Biochemist: The target is an L,D-transpeptidase from a Deltaproteobacteria bacterium.

Target sequence: MSATAPRSLICDVSGKICAPVSAQLSSKTDTSKTPVKELGSLDHAAQIRIDGASAADDDSAATENPSDWVVHAYKSHHWLEVYFKGHLYRTYHAVFGRSLAAGAKLWEGDRRTPEGNYLIVSKHRSARFGWFLHINYPNERDHERFEQSRAEHLIPASASEGGQIGIHGTDSPYLNVANINWTTGCISVDNADIGELARLLPVGTLVIINP

Starting minibinder: MIEGHAKRLPDGTIRIEAELDGKKRVGIADPNEVEDDDDDDRPILNAKFDDGSEYKLKIMLGQVLPDGRIRFDVQVIDKKTNEPVLNAIIILEP

This is the structural model for those sequences.
Amino acid sequence: MSATAPRSLICDVSGKICAPVSAQLSSKTDTSKTPVKELGSLDHAAQIRIDGASAADDDSAATENPSDWVVHAYKSHHWLEVYFKGHLYRTYHAVFGRSLAAGAKLWEGDRRTPEGNYLIVSKHRSARFGWFLHINYPNERDHERFEQSRAEHLIPASASEGGQIGIHGTDSPYLNVANINWTTGCISVDNADIGELARLLPVGTLVIINP
Amino acid sequence: MIEGHAKRLPDGTIRIEAELDGKKRVGIADPNEVEDDDDDDRPILNAKFDDGSEYKLKIMLGQVLPDGRIRFDVQVIDKKTNEPVLNAIIILEP
């Protein structure tokens, strides 16, 4: 099996998480110690309002407070609902893991999008998907579930818990438009939307993934 | 090459109509359970037709058309033999 072709990209291991793993500004020289420092001190965060019109692309400083935002993903409805300060801001079309079988993700190979409460932990540009907003799957609850499932022999003895789950765009827009769940666990949104989500949702934003 | 016409049903499945040798055939595919090919990541939809035949529809390529319809170029694989039967174009309504 020539698995090389499908993974020659910037995707991680299996092509499920396809991002230039933090093409994070500066991996060149050590002086490529670019002004990361300046990025870390966003003193103007409080000034950036969500004016609705701001097209600050990779800048999600519409608010610096991640607790102002909540994302609810609904696997059965094919959408995300994004809330700002408790009010629905916007709904975004989404597709999910290839298996929509009920229940939480138990291991890497079940091709389910996990269910539960997660946080955005990093954001990167992706040549293949526009942006990748990484969430902290597996969280502690996922790990407990994985260990219990293994102890009860509900998953293969050699199973891996997996990881590298996030929200990203698509290199196959026709699949998204057709509501075909094509990922192995990630949440895929339309390419027109991923840039806005990356701008709006700060690291630390709560993502609740529901059935 | 066979050309089929498809639409989504209220339950989320996809109804596919195609004409072969003057006979209209109707099938149902479920986009909520998608298989992988062993050798690549192309999505495979299972379809069951009204004459009892079952196929795997391996999506080789797709395009959102200017009018919003979606064109899929599929390899049709007989589910019992796992052998390719033909190539088809399926046009899905938006």

Structural biologist: All structures and outcomes here are computed rather than measured, with changes in binding reflecting how a model rates each variant's interface.

Biochemist: What happens with N32Y, D41N and P43Q together in the binder?

Structural biologist: They are expected to reduce affinity. The binder's N32 rests on the target's L100 and hydrogen-bonds to N181, whereas tyrosine only grazes L100. N41 still bonds to the target's R98, and Q43 adds W182 to proline's contact with L175, but the binder's P31 leaves I180. Losing the N181 bond may matter, though the swaps can't be separated.

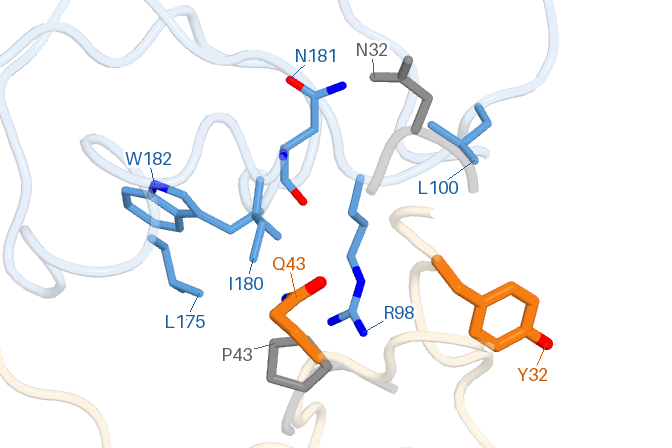
N32Y and P43Q near the target's L100, L175, N181 and W182, with old side chains gray, new ones orange and target residues blue. The close-ups each come from a single predicted structure, whose polar contacts are dashed; the text goes by what most predictions agree on, which may be fewer bonds.

Biochemist: Back on the starting design, what about V64I?

Structural biologist: This swap is expected to enhance affinity. From its binder strand, valine touches only the target's Y174, while isoleucine also reaches P173 and V177. The extra carbon probably covers more of that hydrophobic helix face. This mutant becomes the baseline.

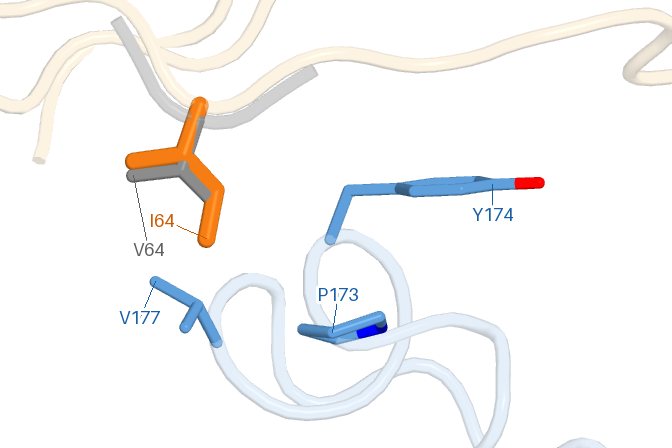
V64I beside the target's P173, Y174 and V177.

Biochemist: How does the combination of E35I, D36Y and I59E fare?

Structural biologist: The prediction is reduced affinity. Binder position 35 loses its backbone bond to the target's R98. Y36 lies against R98 and W182 and bonds to the N181 backbone, but sacrifices aspartate's salt bridge with R111. E59 skims only Y174, where isoleucine also skims L175 and I180. The binder shifts, and its P31 and N32 lose their backbone bonds to N181 and L100, perhaps outweighing the gains.

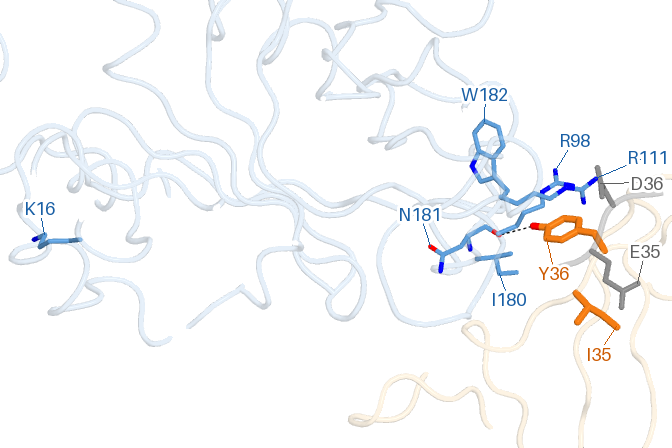
D36Y and E35I with the target's R98, R111, N181 and W182.

Biochemist: And E33K on its own?

Structural biologist: Affinity is expected to fall. This binder loop glutamate brushes the target's R98 through A101, and lysine brushes only R98. The binder's L45 also slips off I180. A positive charge near arginine could be unfavorable in this arrangement, but such faint contacts explain little.

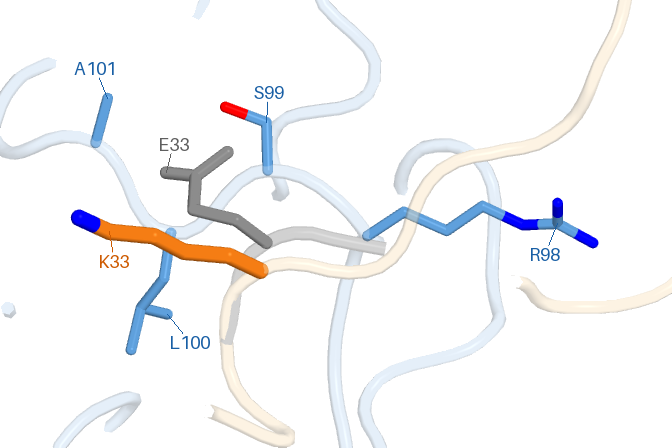
E33K alongside the target's R98, S99, L100 and A101.

Biochemist: What does D36S do alone?

Structural biologist: It should leave predicted affinity about the same. The binder's aspartate leans on the target's R98 and forms a salt bridge with R111, while serine simply hydrogen-bonds to R111. A small polar group seems to suffice. The baseline keeps D36.

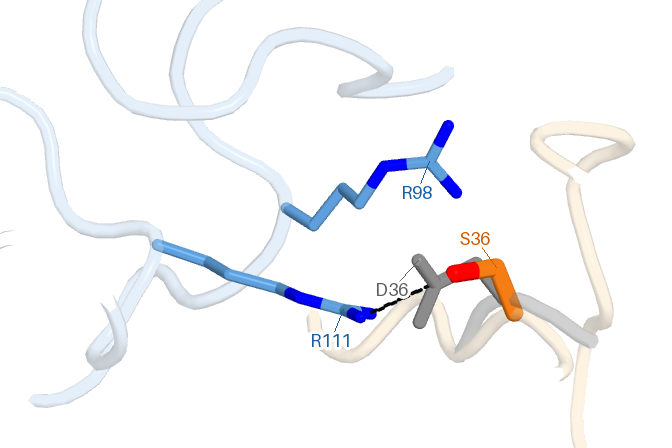
D36S with the target's R98 and R111.

Biochemist: What if the binder's I64 becomes arginine, I64R?

Structural biologist: That is expected to reduce affinity sharply. Isoleucine sits against the target's P173, Y174 and V177, but with arginine there is no reliable placement of the binder, so I can't describe new contacts. A long, charged side chain presumably suits this nonpolar patch poorly.

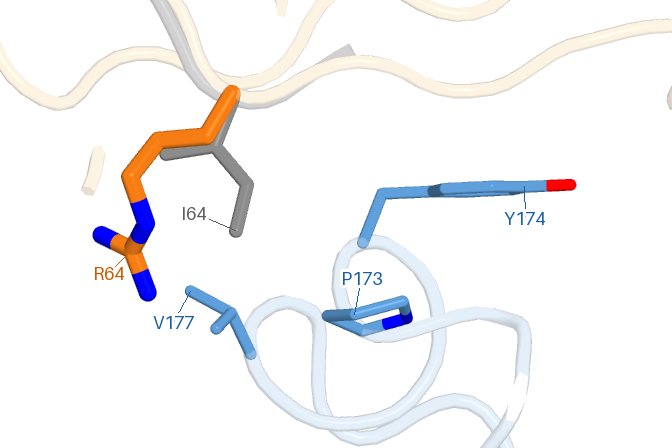
I64R laid onto the earlier pose, near the target's P173, Y174 and V177.

Biochemist: How about V34I, D36S and L45E together?

Structural biologist: A large reduction in affinity is expected. The binder's V34 nestles against the target's R98 and pairs with its backbone, whereas I34 only skirts that loop. S36 retains contact with R98 and R111, but E45 hardly meets I180, which leucine covers. The binder moves, and its P31 and N32 lose their backbone bonds. Since D36S alone is neutral, suspicion falls on the other swaps, especially a charge placed beside hydrophobic I180.

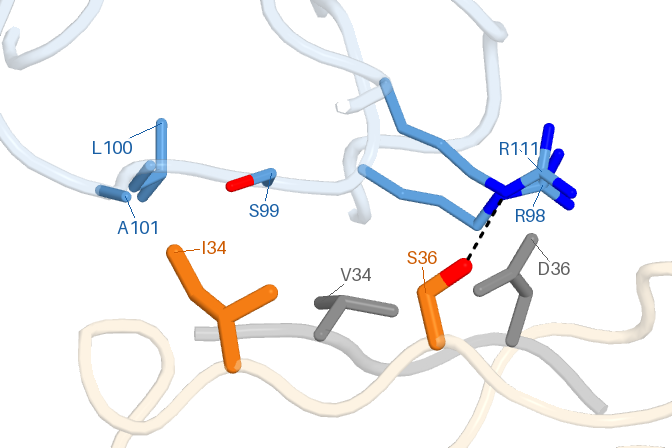
V34I and D36S near the target's R98, S99, L100 and R111.

Biochemist: What comes of P43Y?

Structural biologist: Predicted affinity drops steeply. The binder's proline rests on the target's L175, and tyrosine touches R98 and W182 as well. But the pose shifts, breaking the backbone bonds from the binder's N32 to L100 and from its V34 and E35 to R98. The bulky ring may gain contacts by displacing the neighboring segment.

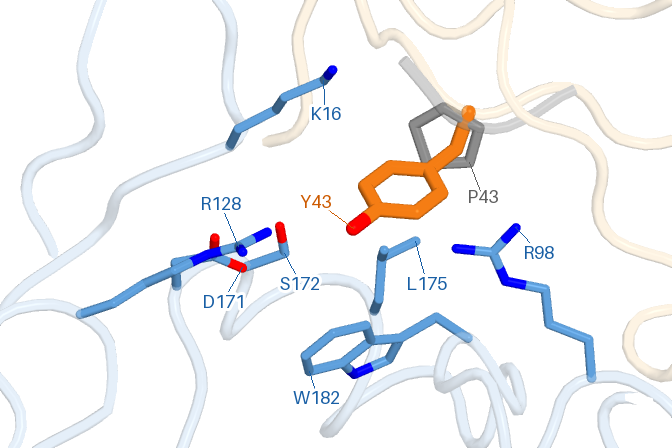
P43Y among target residues including R98, L175 and W182.

Biochemist: And L45Q?

Structural biologist: This mutant is expected to reduce affinity greatly. The binder's strand leucine presses on the target's I180, which glutamine scarcely reaches. The binder's P31 also loses I180 and N181, and its V34 loses the backbone bond to R98. As glutamine is uncharged, polarity alone may be enough to disturb this spot, which also fits the mutant containing L45E.

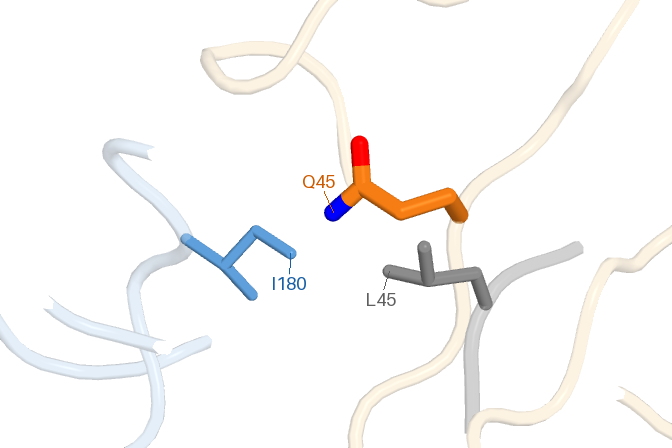
L45Q next to the target's I180.

Biochemist: What is the effect of N32I?

Structural biologist: An expected reduction in affinity. The binder's asparagine lies on the target's L100, pairs with its backbone and hydrogen-bonds to N181. Isoleucine merely grazes R98 and L100, and the flanking P31 and V34 lose their backbone bonds to the target. The amide seems to help hold this loop in place.

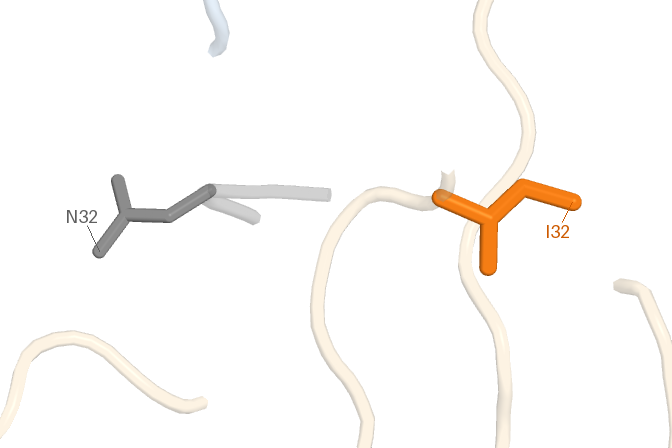
N32I, with no target residue close enough to be drawn.

Biochemist: What does G62A do?

Structural biologist: It is expected to cut affinity severely. The binder's strand glycine makes only glancing contact with the target's Y174, yet alanine leaves the model without a dependable pose. There may be no room for a methyl group, or the binder's fold may need glycine. The contacts don't settle it.

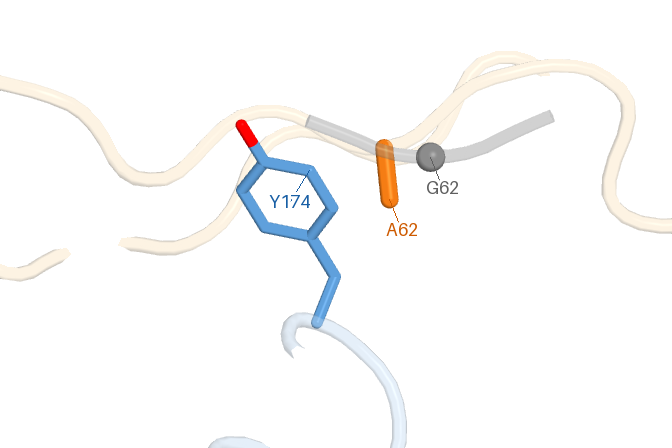
G62A near the target's Y174.

Biochemist: And I14F?

Structural biologist: The model expects enhanced affinity. Isoleucine on this binder strand has no consistent contact with the target, whereas phenylalanine reaches A178 and I180. The larger ring plausibly fills a gap over that hydrophobic surface. The binder's R8 also gains a hydrogen bond to the V177 backbone. F14 joins I64 in the baseline.

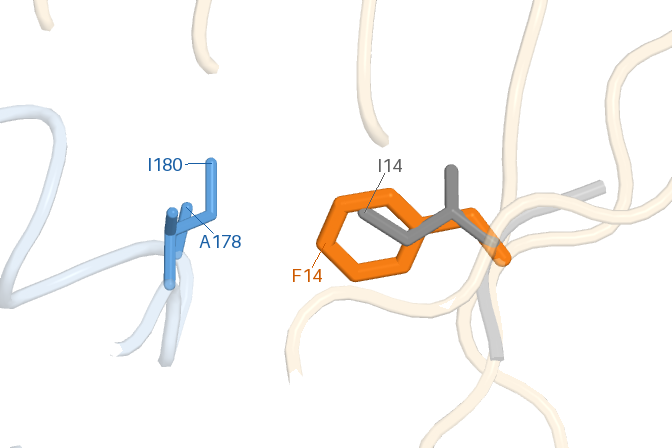
I14F with the target's A178 and I180.

Biochemist: What about E33K, D36S and N46H combined?

Structural biologist: Together they are expected to enhance affinity. Binder position 33 trades a hydrogen bond to the target's S99 for packing against L100. S36 gives up aspartate's salt bridges but touches R98 and R111 and hydrogen-bonds to R98. H46 reaches L100, where asparagine has no lasting target contact. The binder's E35 also settles on L100 as N32 leaves it, and its V34 pairs with the S99 backbone.

On the earlier baseline, E33K alone lowers predicted affinity and D36S is neutral, so the gain may come from H46, the combination or the presence of F14. All three swaps are carried forward.

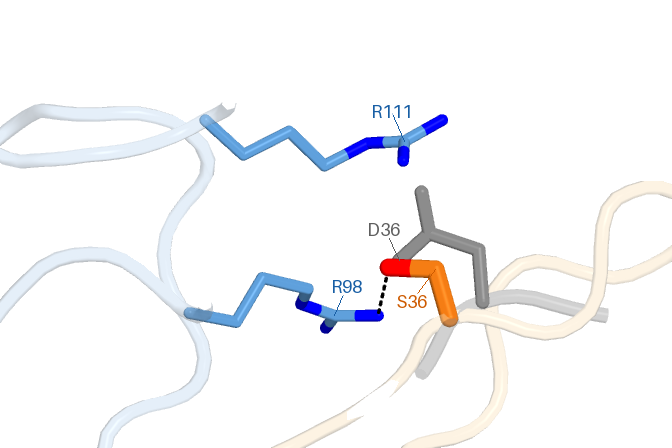
D36S beside the target's R98 and R111.

Biochemist: What does N32I do on this baseline?

Structural biologist: Here too, it is expected to reduce affinity. The binder's N32 now hydrogen-bonds to the target's H78 and N181. Isoleucine contacts S76 and H78 and bonds to N181 through its backbone, but its side chain cannot hydrogen-bond. Both backgrounds suggest that the amide is what this position needs.

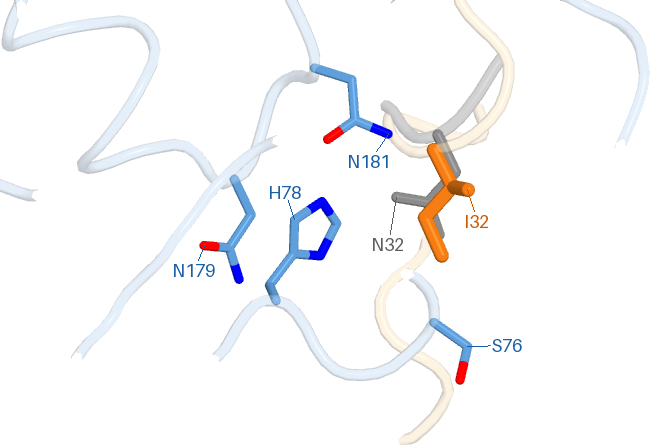
N32I with the target's S76, H78, N179 and N181.

Biochemist: How does I64F compare?

Structural biologist: Expected affinity is essentially unchanged. Phenylalanine covers the same target residues as isoleucine, P173, Y174 and V177, while the binder's I70 gains Y174 and loses A178. The patch apparently accepts either a branched or an aromatic hydrophobe of sufficient reach. The baseline retains I64.

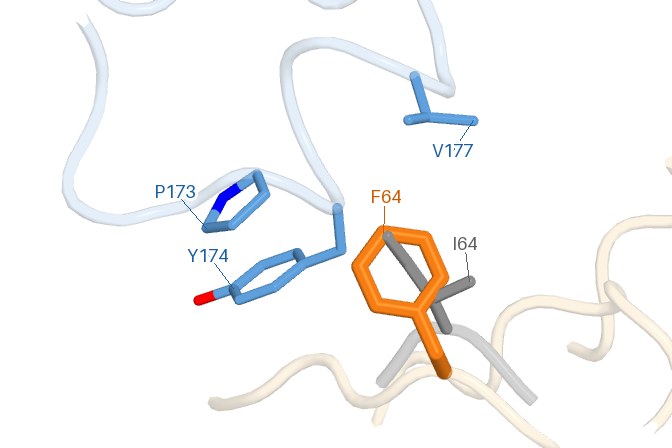
I64F against the target's P173, Y174 and V177.

Biochemist: And D41W?

Structural biologist: Little change in affinity is expected. The binder's aspartate holds the target's R98 through a salt bridge and a backbone hydrogen bond. Tryptophan keeps only the backbone bond, and the binder's S36 loses its own bond to R98. The charge at position 41 therefore seems dispensable. D41 stays.

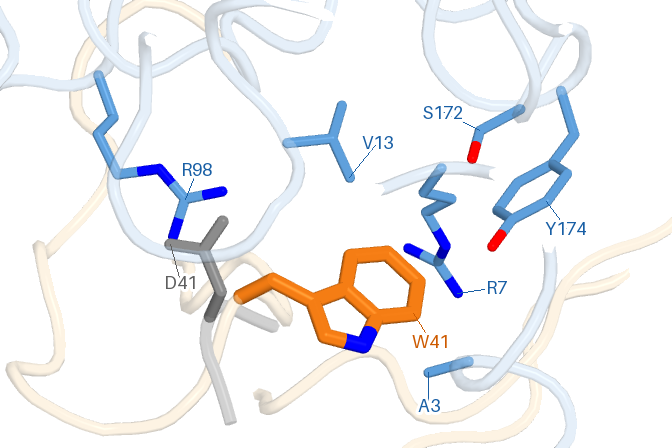
D41W among target residues including R98, S172 and Y174.

Biochemist: What happens with H46V?

Structural biologist: Valine is expected to reduce affinity. The binder's histidine lies against the target's L100, while the shorter valine has no persistent target contact. The binder's V34, E35 and S36 also lose interactions with S99, L100 and R98, respectively. The ring may support that whole stretch, so the baseline keeps H46.

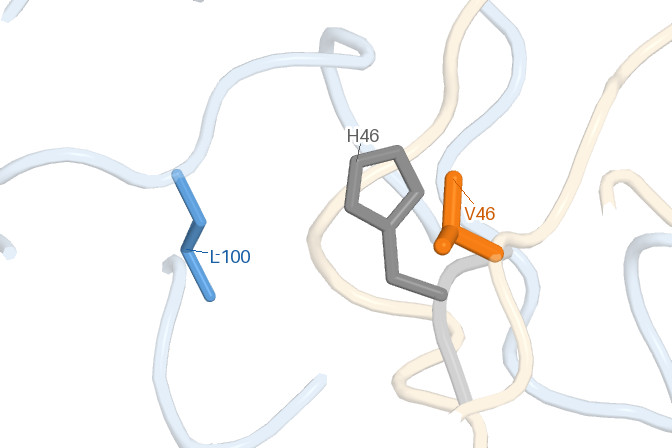
H46V near the target's L100.

Biochemist: Which design is best overall?

Structural biologist: The one carrying I14F, E33K, D36S, N46H and V64I. Its interface is confidently modelled, and its predicted affinity is far above that of the starting design.

Final sequence: MIEGHAKRLPDGTFRIEAELDGKKRVGIADPNKVESDDDDDRPILHAKFDDGSEYKLKIMLGQILPDGRIRFDVQVIDKKTNEPVLNAIIILEP

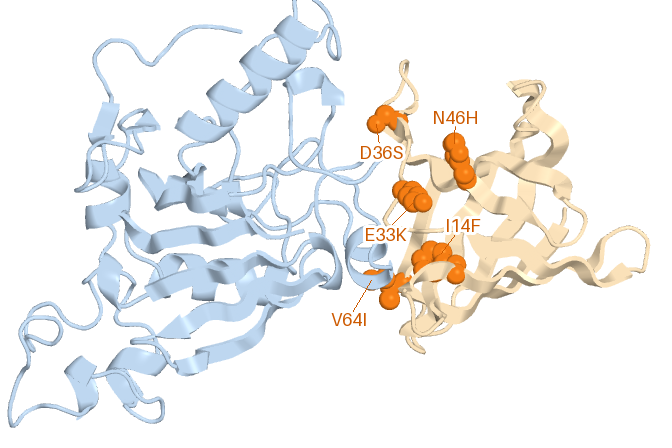
The final complex, with the target pale blue, the binder pale orange and side chains that differ from the start as orange spheres.

Biochemist: So what does this target want from a binder?

Structural biologist: The predictions favor hydrophobic cover over the target's surface from P173 to I180. That means isoleucine or phenylalanine at binder position 64, phenylalanine at 14 and leucine at 45. The binder's P31, I70, F72 and L92 add packing, and its R8 bonds to the backbone there, though no swap tests these.

Along the target's R98 to L100 loop and at N181, they favor preserving backbone pairing from the binder's P31 and V34, with an amide at 32 and a histidine at 46 that reaches L100. Salt bridges from positions 36 and 41 appear optional, and lysine at 33 is favored only alongside other swaps.

They argue against arginine at 64, polar side chains at 45, replacing N32 with a hydrophobe, bulk like tyrosine in place of P43, and even alanine in place of G62. Added contacts seem to help only when the existing backbone bonds are preserved or replaced.